Substitutions in a minibinder against single-stranded DNA-binding protein

The target is single-stranded DNA-binding protein from Thermotogota.

Target sequence: MSFFNKIILIGRLVRDPEERYTLSGTPVTTFTIAVDRVPRKNAPDDAQTTDFFRIVTFGRLAEFARTYLTKGRLVLVEGEMRMRRWETPTGEKRVSPEVVANVVRFMDRKPAETVSETEEELEIPEEDFSSDTFSEDEPPF

Starting binder sequence: GPDDRYTFEDVERFIAGFARKSPELYEAALRTYRLMRAEPQYAGNPEAIFQFLYAFEYLSPDSAREVYDALEEFFAN

Here is the predicted structure of the unmutated complex.
């Protein structure tokens, strides 16, 4: 049982969400958001750094995310950070951070209104969207 | 180096820039700044505050008010 674990992020979806269901039938929707860091003061304009956060949603929130979120949408995410453990096909143990969201809200007015997804899509780690992982790594409920 | 770190004056200047674009967004950003300055973990950290307010250039005034509400609830816990 955690004492305290809370995170708030604002970022843009880097691609459309992926959906799955748990073995018990609970919907799971995952997506990745890109969060830009403020440049260092006096840094050259090419110093932009972007962090990528994997977001996991369950149940009614997963249905919302599947239905309404698309690449390029600007969202606010509230949730908790989870360190998901998993094994590679060769048996190596890995740990990947994920945000289990309990709030996802639009921060823009229109889908894809101000989307620069082409450039960000080229930089996205593709392993963040392994849909097969969730059927095995869903939180025990 | 030290000269490339943002100060509270830098953050305040950034916030003031919203006034020309939207008085409502300026108000929301200023309220958010004050809320974060009142929190011990942010009170001495202009860069953490700026990182959060940096997103406000992309928010409507309504969205910025929603962000404020989320932060207020977050700090209440």
């Amino acid at each position: 049982m955690s004492f305290f674990n809370k995170i708030i992020l604002i970022g843009r979806l880097v691609r459309d969400p992926e959906e799955r269901y748990t073995l018990s039938g609970t919907p799971v929707t995952t997506f990745t958001i890109a969060v830009d860091r403020v440049p260092r003061k006096n840094a050259p304009d090419d110093a932009q750094t972007t962090d990528f956060f994997r977001i996991v949603t369950f149940g009614r929130l997963a249905e919302f995310a599947r239905t309404y979120l698309t690449k390029g949408r600007l969202v606010l995410v509230e949730g908790e950070m989870r360190m998901r453990r998993w094994e590679t096909p060769t048996g190596e143990k890995r740990v990947s951070p994920e945000v289990v969201a309990n709030v996802v809200r639009f921060m823009d007015r229109k889908p894809a209104e101000t989307v620069s997804e082409t450039e960000e899509e080229l930089e996205i780690p593709e392993e963040d969207f392994s849909s097969d992982t969730f059927s095995e790594d869903e939180p025990p409920f | 180096g030290p000269d490339d770190r943002y100060t509270f004056e830098d953050v305040e200047r950034f916030i003031a820039g919203f006034a020309r674009k939207s008085p409502e967004l300026y108000e929301a950003a200023l309220r958010t700044y004050r809320l974060m300055r009142a929190e011990p973990q942010y009170a001495g950290n202009p860069e953490a505050i700026f990182q959060f307010l940096y997103a406000f250039e992309y928010l409507s005034p309504d969205s910025a008010r929603e962000v404020y509400d989320a932060l207020e609830e977050f700090f209440a816990n």

Every structure and binding outcome here comes from computation rather than experiment.

1. If Ala55Tyr + Glu66Lys is made, the binder is predicted to bind worse than the starting design. The binder's Ala55, in helix 3, rests against target Ile10, and its Glu66, in helix 4, forms a salt bridge with target Arg105. The mutant has no reliable pose, so we can only infer that tyrosine crowds the first site or that lysine is repelled at the second.

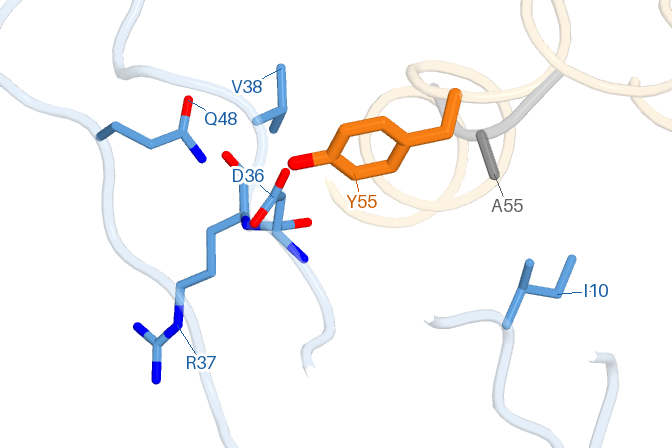
Ala55Tyr laid onto the earlier pose, with the old side chain gray, the new one orange, and target residues including Ile10, Asp36 and Val38 blue. Only one of the repeated predictions is pictured each time, with dashes for its possible hydrogen bonds; the discussion ignores those that don't recur across predictions.

2. Tyr6Gln + Phe50Tyr + Phe52Met yields a binder expected to grip less firmly than the start. Binder Tyr6 lies along the target loop from Val38 to Lys41, hydrogen bonding to its backbone. Binder Phe50 meets target Val38, while binder Phe52 only grazes target Ile10. Losing the broad ring at position 6 is a plausible cost, but the mutant cannot be placed with confidence.

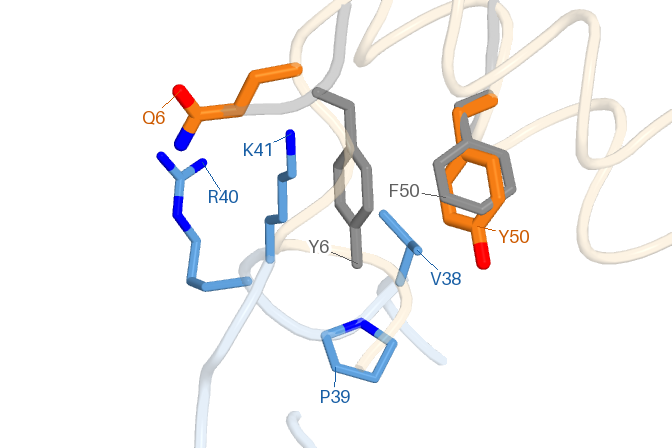
Tyr6Gln and Phe50Tyr overlaid on the earlier pose, beside target Val38 through Lys41.

3. I'd call Asp4Tyr a predicted loser for binding. The binder's Asp4, in a loop, pairs with target Arg40 and shares a backbone hydrogen bond with target Lys41. The new contacts are uncertain, but removing a negative charge probably weakens the attraction to this basic loop.

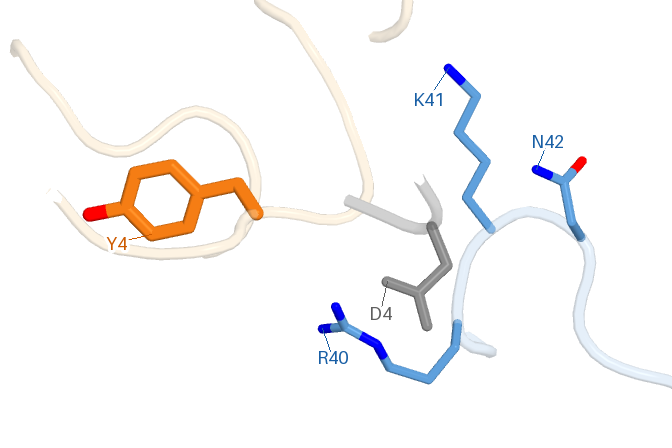
Asp4Tyr on the earlier pose, with target Arg40, Lys41 and Asn42.

4. The model's output for Asp3His + Tyr6Gln + Phe50Val is impaired binding. Binder Asp3 makes a backbone hydrogen bond to target Asn42, which another side chain might preserve. The other two substitutions remove aromatic rings from around target Val38, a likelier cost, though there is no dependable pose to check.

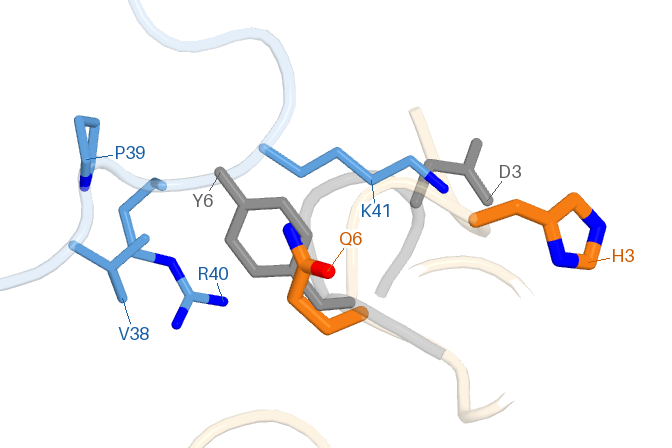
Tyr6Gln and Asp3His on the earlier pose, with target Val38 through Lys41.

5. From what the model says, Phe52Asn + Ser63Asn likely diminishes binding. Binder Phe52 hardly reaches target Ile10, and binder Ser63 sits against target Met107. These modest contacts do not explain the loss, and the mutant's placement is unresolved.

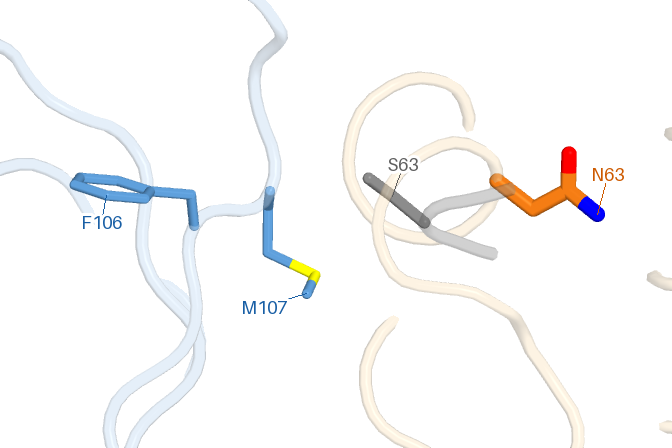
Ser63Asn on the earlier pose, with target Phe106 and Met107.

6. With Asp4Gln + Arg5Trp + Gln51His, the binder is predicted to bind worse. Replacing binder Arg5 removes a like charge near target Arg40, but replacing binder Asp4 removes that arginine's salt-bridge partner. Binder Gln51 hydrogen bonds to the backbone of target Asp36 and Val38, a geometry histidine may fail to match. No trustworthy pose emerges to separate these effects.

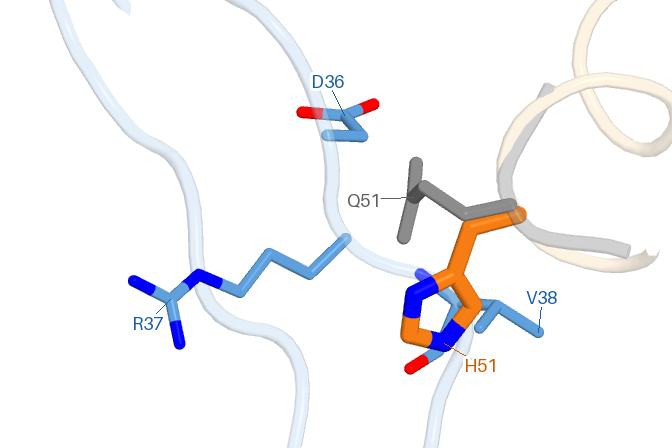
Gln51His on the earlier pose, with target Asp36, Arg37 and Val38.

7. Phe74Tyr gives a binder modelled to hold the target less firmly. Binder Phe74, in helix 4, lies against target Phe4, Lys6 and Ile8. Tyrosine adds only a hydroxyl, so a polar tip on a long, rigid ring seems to fit poorly here, although its position is uncertain.

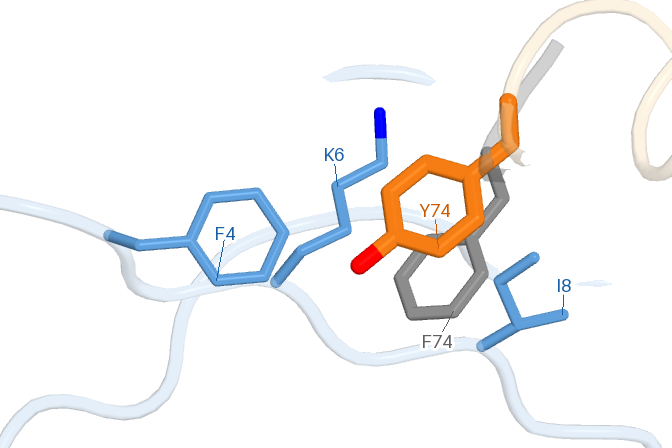
Phe74Tyr on the earlier pose, with target Phe4, Lys6 and Ile8.

8. I'd count Asp10Ser + Tyr54Phe + Ala55Thr as a loss for predicted binding. The binder gives up the charge that pairs with target Lys41, drops a hydroxyl from the ring lying along target Arg37 to Pro39, and puts a branched side chain beside target Ile10. Any of these could matter, and the mutant has no convincing pose. The start remains the best design so far.

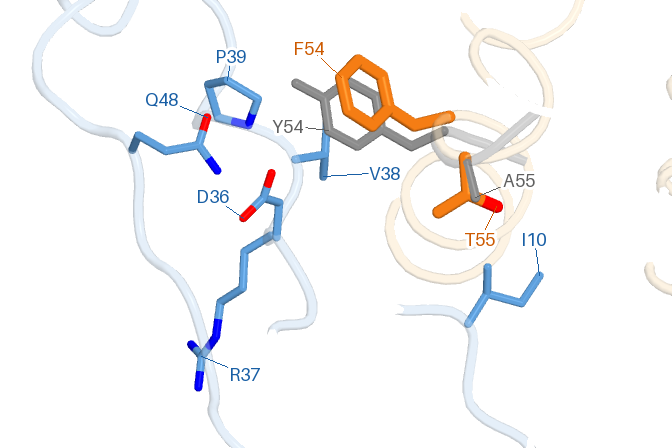
Tyr54Phe and Ala55Thr on the earlier pose, with target Ile10 and Asp36 through Pro39.

9. For Ala70Ile, the model reports greatly improved binding. Binder Ala70, in helix 4, only brushes target Ile8 and Leu76, whereas isoleucine packs against Leu76, probably filling a gap over the target's strands. Elsewhere, binder Phe52 settles onto target Ile10, binder Val67 reaches target Met107, and binder Tyr58 hydrogen bonds to target Asp36. Binder Asp4 loses its backbone bond to target Lys41, and binder Arg5 is no longer close to target Arg40. This mutant becomes the best design so far.

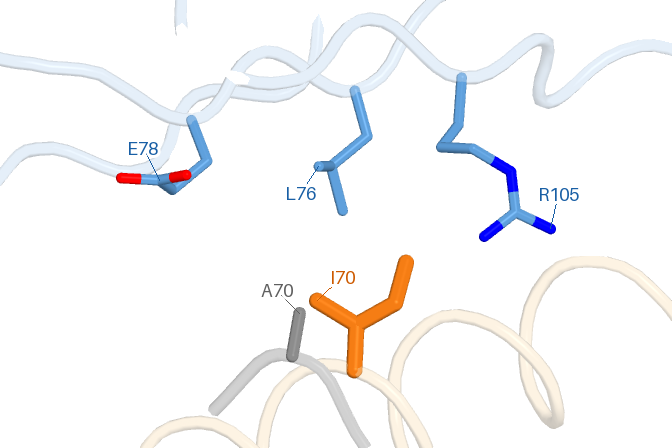
Ala70Ile with target Leu76, Glu78 and Arg105.

10. According to the model, Glu73Arg + Phe74Ser + Asn77Gln likely enhances binding. Binder position 74 trades packing against target Lys6 and Ile8 for a hydrogen bond to Lys6, which binder Gln77 also just reaches. Binder Ile70 gains contact with target Arg105. These gains may outweigh the like charge that binder Arg73 brings near that arginine, but no substitution is tested alone. All three are carried forward.

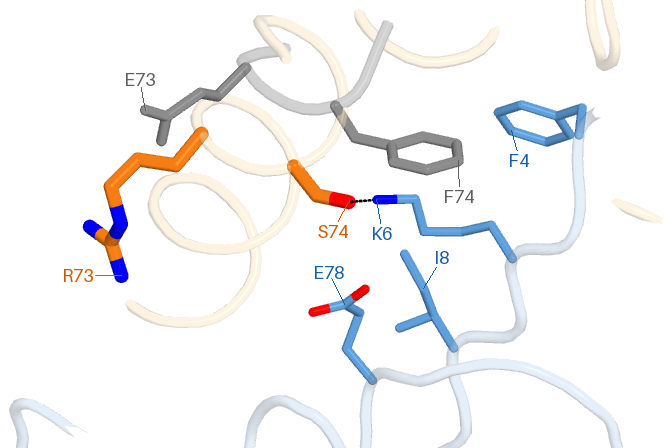
Phe74Ser and Glu73Arg with target Phe4, Lys6, Ile8 and Glu78.

11. If Glu57Arg + Ser63Asn is made, the binder is expected to bind better. Binder Glu57 has no steady partner, whereas arginine forms a salt bridge with target Asp36. Binder Asn63 stays against target Met107 but loses serine's hydrogen bond to its backbone, and binder Gln51 shifts its packing from target Arg37 to Val38. The new charge pair is a plausible contributor, though it is not isolated. Both substitutions join the best design so far.

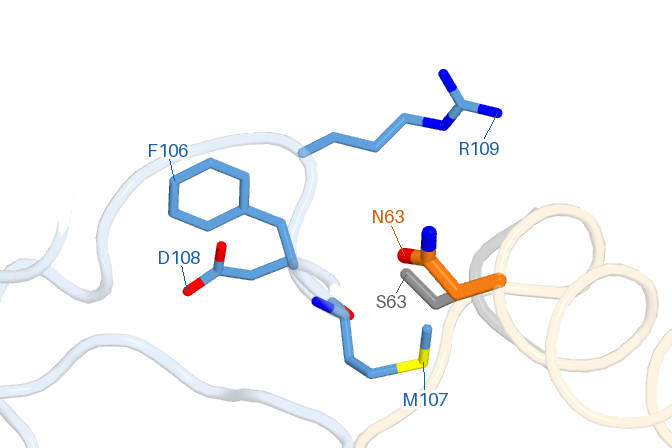
Ser63Asn with target Phe106 through Arg109.

12. Arg57Asn + Glu66Leu yields a binder predicted to grip less firmly than the best design so far. Binder Glu66 by now rests against target Met107, and leucine extends that packing to target Arg105. Binder Asn57, however, loses the salt bridge to target Asp36 and finds no replacement. The added hydrophobic contact apparently cannot make up for what is lost, and neither substitution is kept.

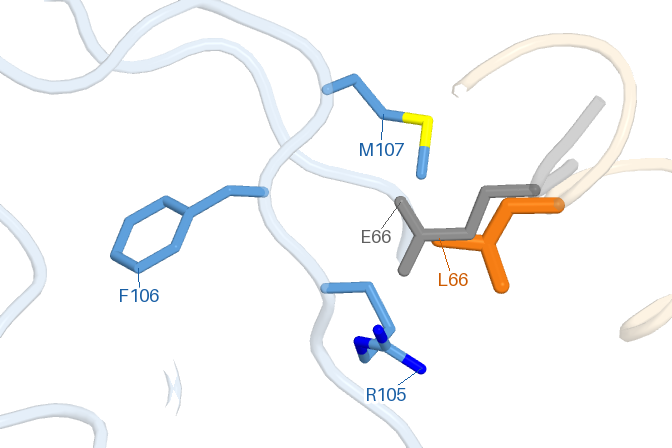
Glu66Leu with target Arg105, Phe106 and Met107.

13. I'd call Tyr54Trp roughly neutral for predicted binding. Tryptophan still covers target Asp36, Val38 and Pro39, and exchanges packing against target Arg37 for a hydrogen bond to its backbone. Meanwhile, binder Arg57 loses its salt bridge. Gain and loss may cancel, and tyrosine stays.

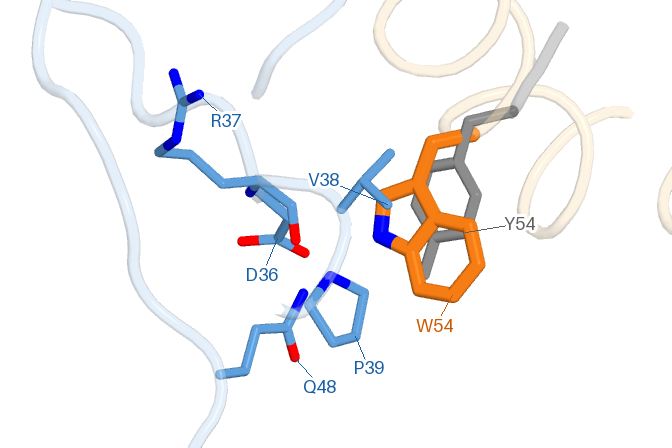
Tyr54Trp with target Asp36 through Pro39 and Gln48.

14. The model's output for Asp62Glu is essentially unaltered binding. Binder Asp62, in helix 4, makes no lasting contact, and the longer glutamate only skims target Pro111. Keeping the same charge at the rim presumably changes little, and aspartate is retained.

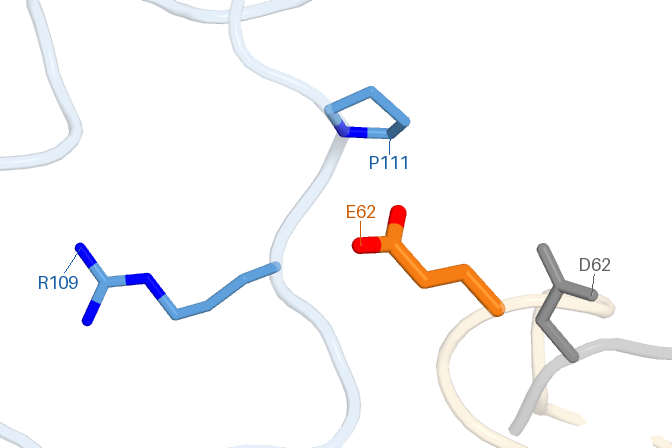
Asp62Glu with target Arg109 and Pro111.

15. From what the model says, Phe50Trp + Phe52His + Ile70His likely has little effect on binding. Binder Trp50 still meets target Val38, but binder His52 gives up most of phenylalanine's contact with target Ile8 and Ile10. Binder His70 keeps target Leu76, exchanges Arg105 for Glu78 and Val103, and hydrogen bonds to Glu78, as binder Ser74 now does too. New polar contacts may offset the lost packing. The mutant is not adopted.

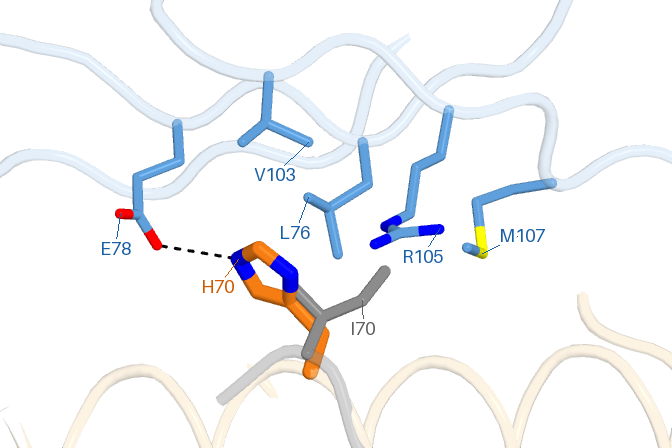
Ile70His with target Leu76, Glu78, Val103 and Arg105.

16. With Phe52Met + Ala55Lys + Tyr58Trp, the binder is computed to bind worse. Binder Met52 scarcely reaches target Ile8 and Ile10, and binder Trp58 swaps a hydrogen bond with target Asp36 for packing against target Leu74. Binder Lys55 stays on target Ile10 and bonds to the backbone of target Asp36, while binder Gln51 loses its own bond there. Looser packing and a disturbed polar network could both contribute, and the mutant is set aside.

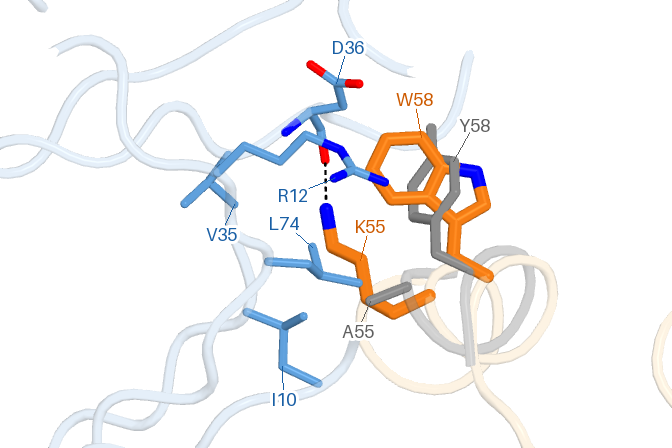
Tyr58Trp and Ala55Lys with target Ile10, Arg12, Asp36 and Leu74.

17. Asp62Gln gives a binder expected to grip about as firmly as the best design so far. Neither side chain holds a steady contact with the target, which suggests that the charge here matters little. Aspartate again stays.

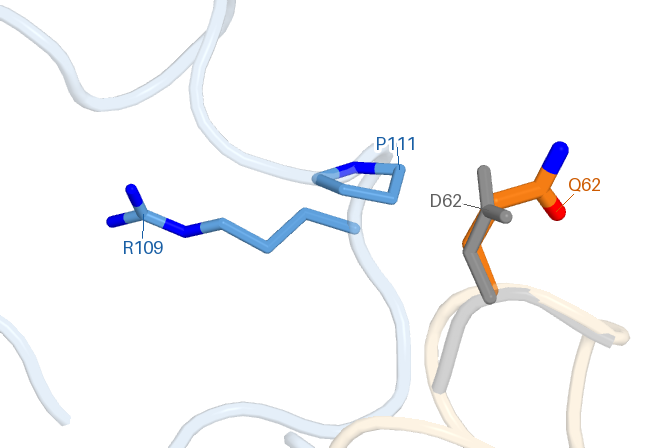
Asp62Gln with target Arg109 and Pro111.

18. I'd rate Arg5Glu + Phe52Leu + Asn63Ser as about neutral for modelled binding. Binder position 5 bonds to target Lys41 through its backbone, which may be why it tolerates a charge reversal. Binder Leu52 keeps target Ile10 but loses Ile8, while binder Ser63 regains the hydrogen bond to the backbone of target Met107. None of the three is carried forward.

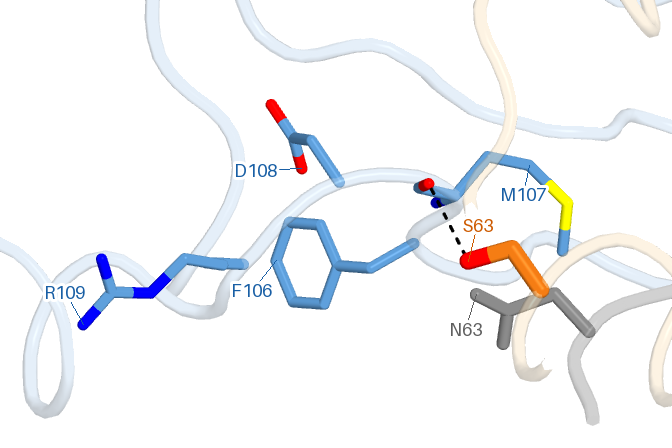
Asn63Ser with target Phe106 through Arg109.

19. For Glu66Trp + Ser74Tyr, the model reports impaired binding. Binder Trp66 reaches beyond target Met107 to Leu76 and Arg105, but binder Tyr74 merely leans on target Lys6, where serine makes hydrogen bonds. The pose shifts, parting binder Ile70 from target Arg105 and binder Leu71 from target Ile8. The bulky rings may be levering helix 4 out of place, and neither is kept.

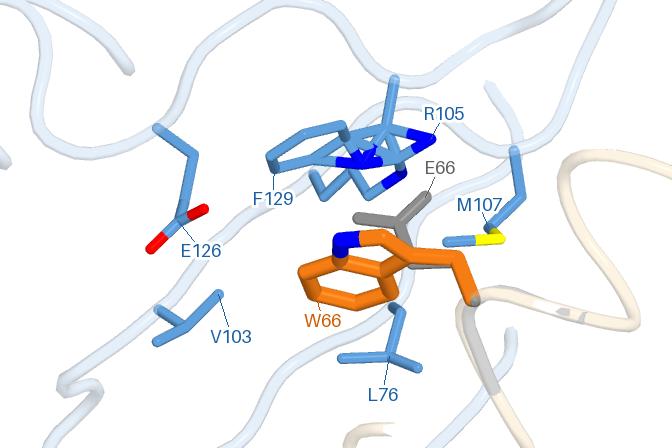
Glu66Trp, with the old binder laid onto the new pose, near target Leu76, Val103, Arg105 and Met107.

The best design overall is mutant 11, which carries Glu57Arg + Ser63Asn + Ala70Ile + Glu73Arg + Phe74Ser + Asn77Gln. It is predicted to bind far better than the start, with a confidently modelled interface.

Final binder sequence: GPDDRYTFEDVERFIAGFARKSPELYEAALRTYRLMRAEPQYAGNPEAIFQFLYAFRYLSPDNAREVYDILERSFAQ

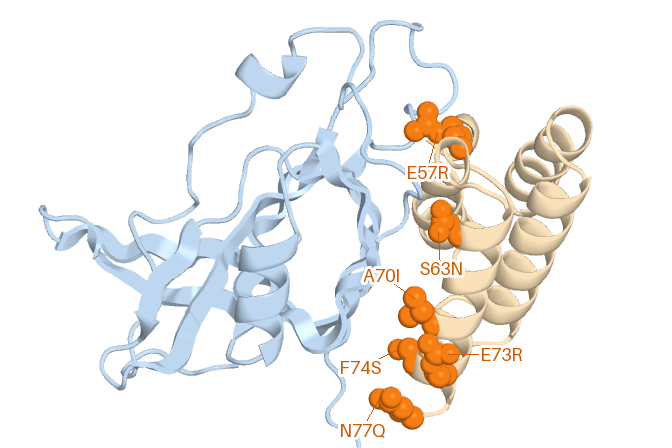
The whole final complex, with the target pale blue, the binder pale orange, and side chains that differ from the start as orange spheres.

The predictions favor a binder that covers the hydrophobic patch of target Ile8, Ile10, Leu76 and Met107, here using binder Phe52, Ala55, Leu59, Val67, Ile70 and Leu71. The clearest preference is for a side chain at binder position 70 large enough to reach target Leu76. Isoleucine alone brings a large predicted gain, and histidine is tolerated in combination.

Along the target segment from Asp36 to Lys41, the predictions favor aromatic rings at binder positions 6, 50 and 54, with Tyr6 and Gln51 hydrogen bonding to the target's backbone. The best design also matches charges, pairing binder Asp10 with target Lys41 and binder Arg57 with target Asp36, which binder Tyr58 reaches as well. At binder position 74, a small serine can hydrogen bond to target Lys6.

They disfavor tyrosine at binder positions 4 and 74. Mutants that replace binder Tyr6 or Glu66, or enlarge Ala55, also fare worse, though always alongside other substitutions, so those warnings are less certain. Binder position 62 makes little difference among the side chains tried, and position 63 accepts serine or asparagine.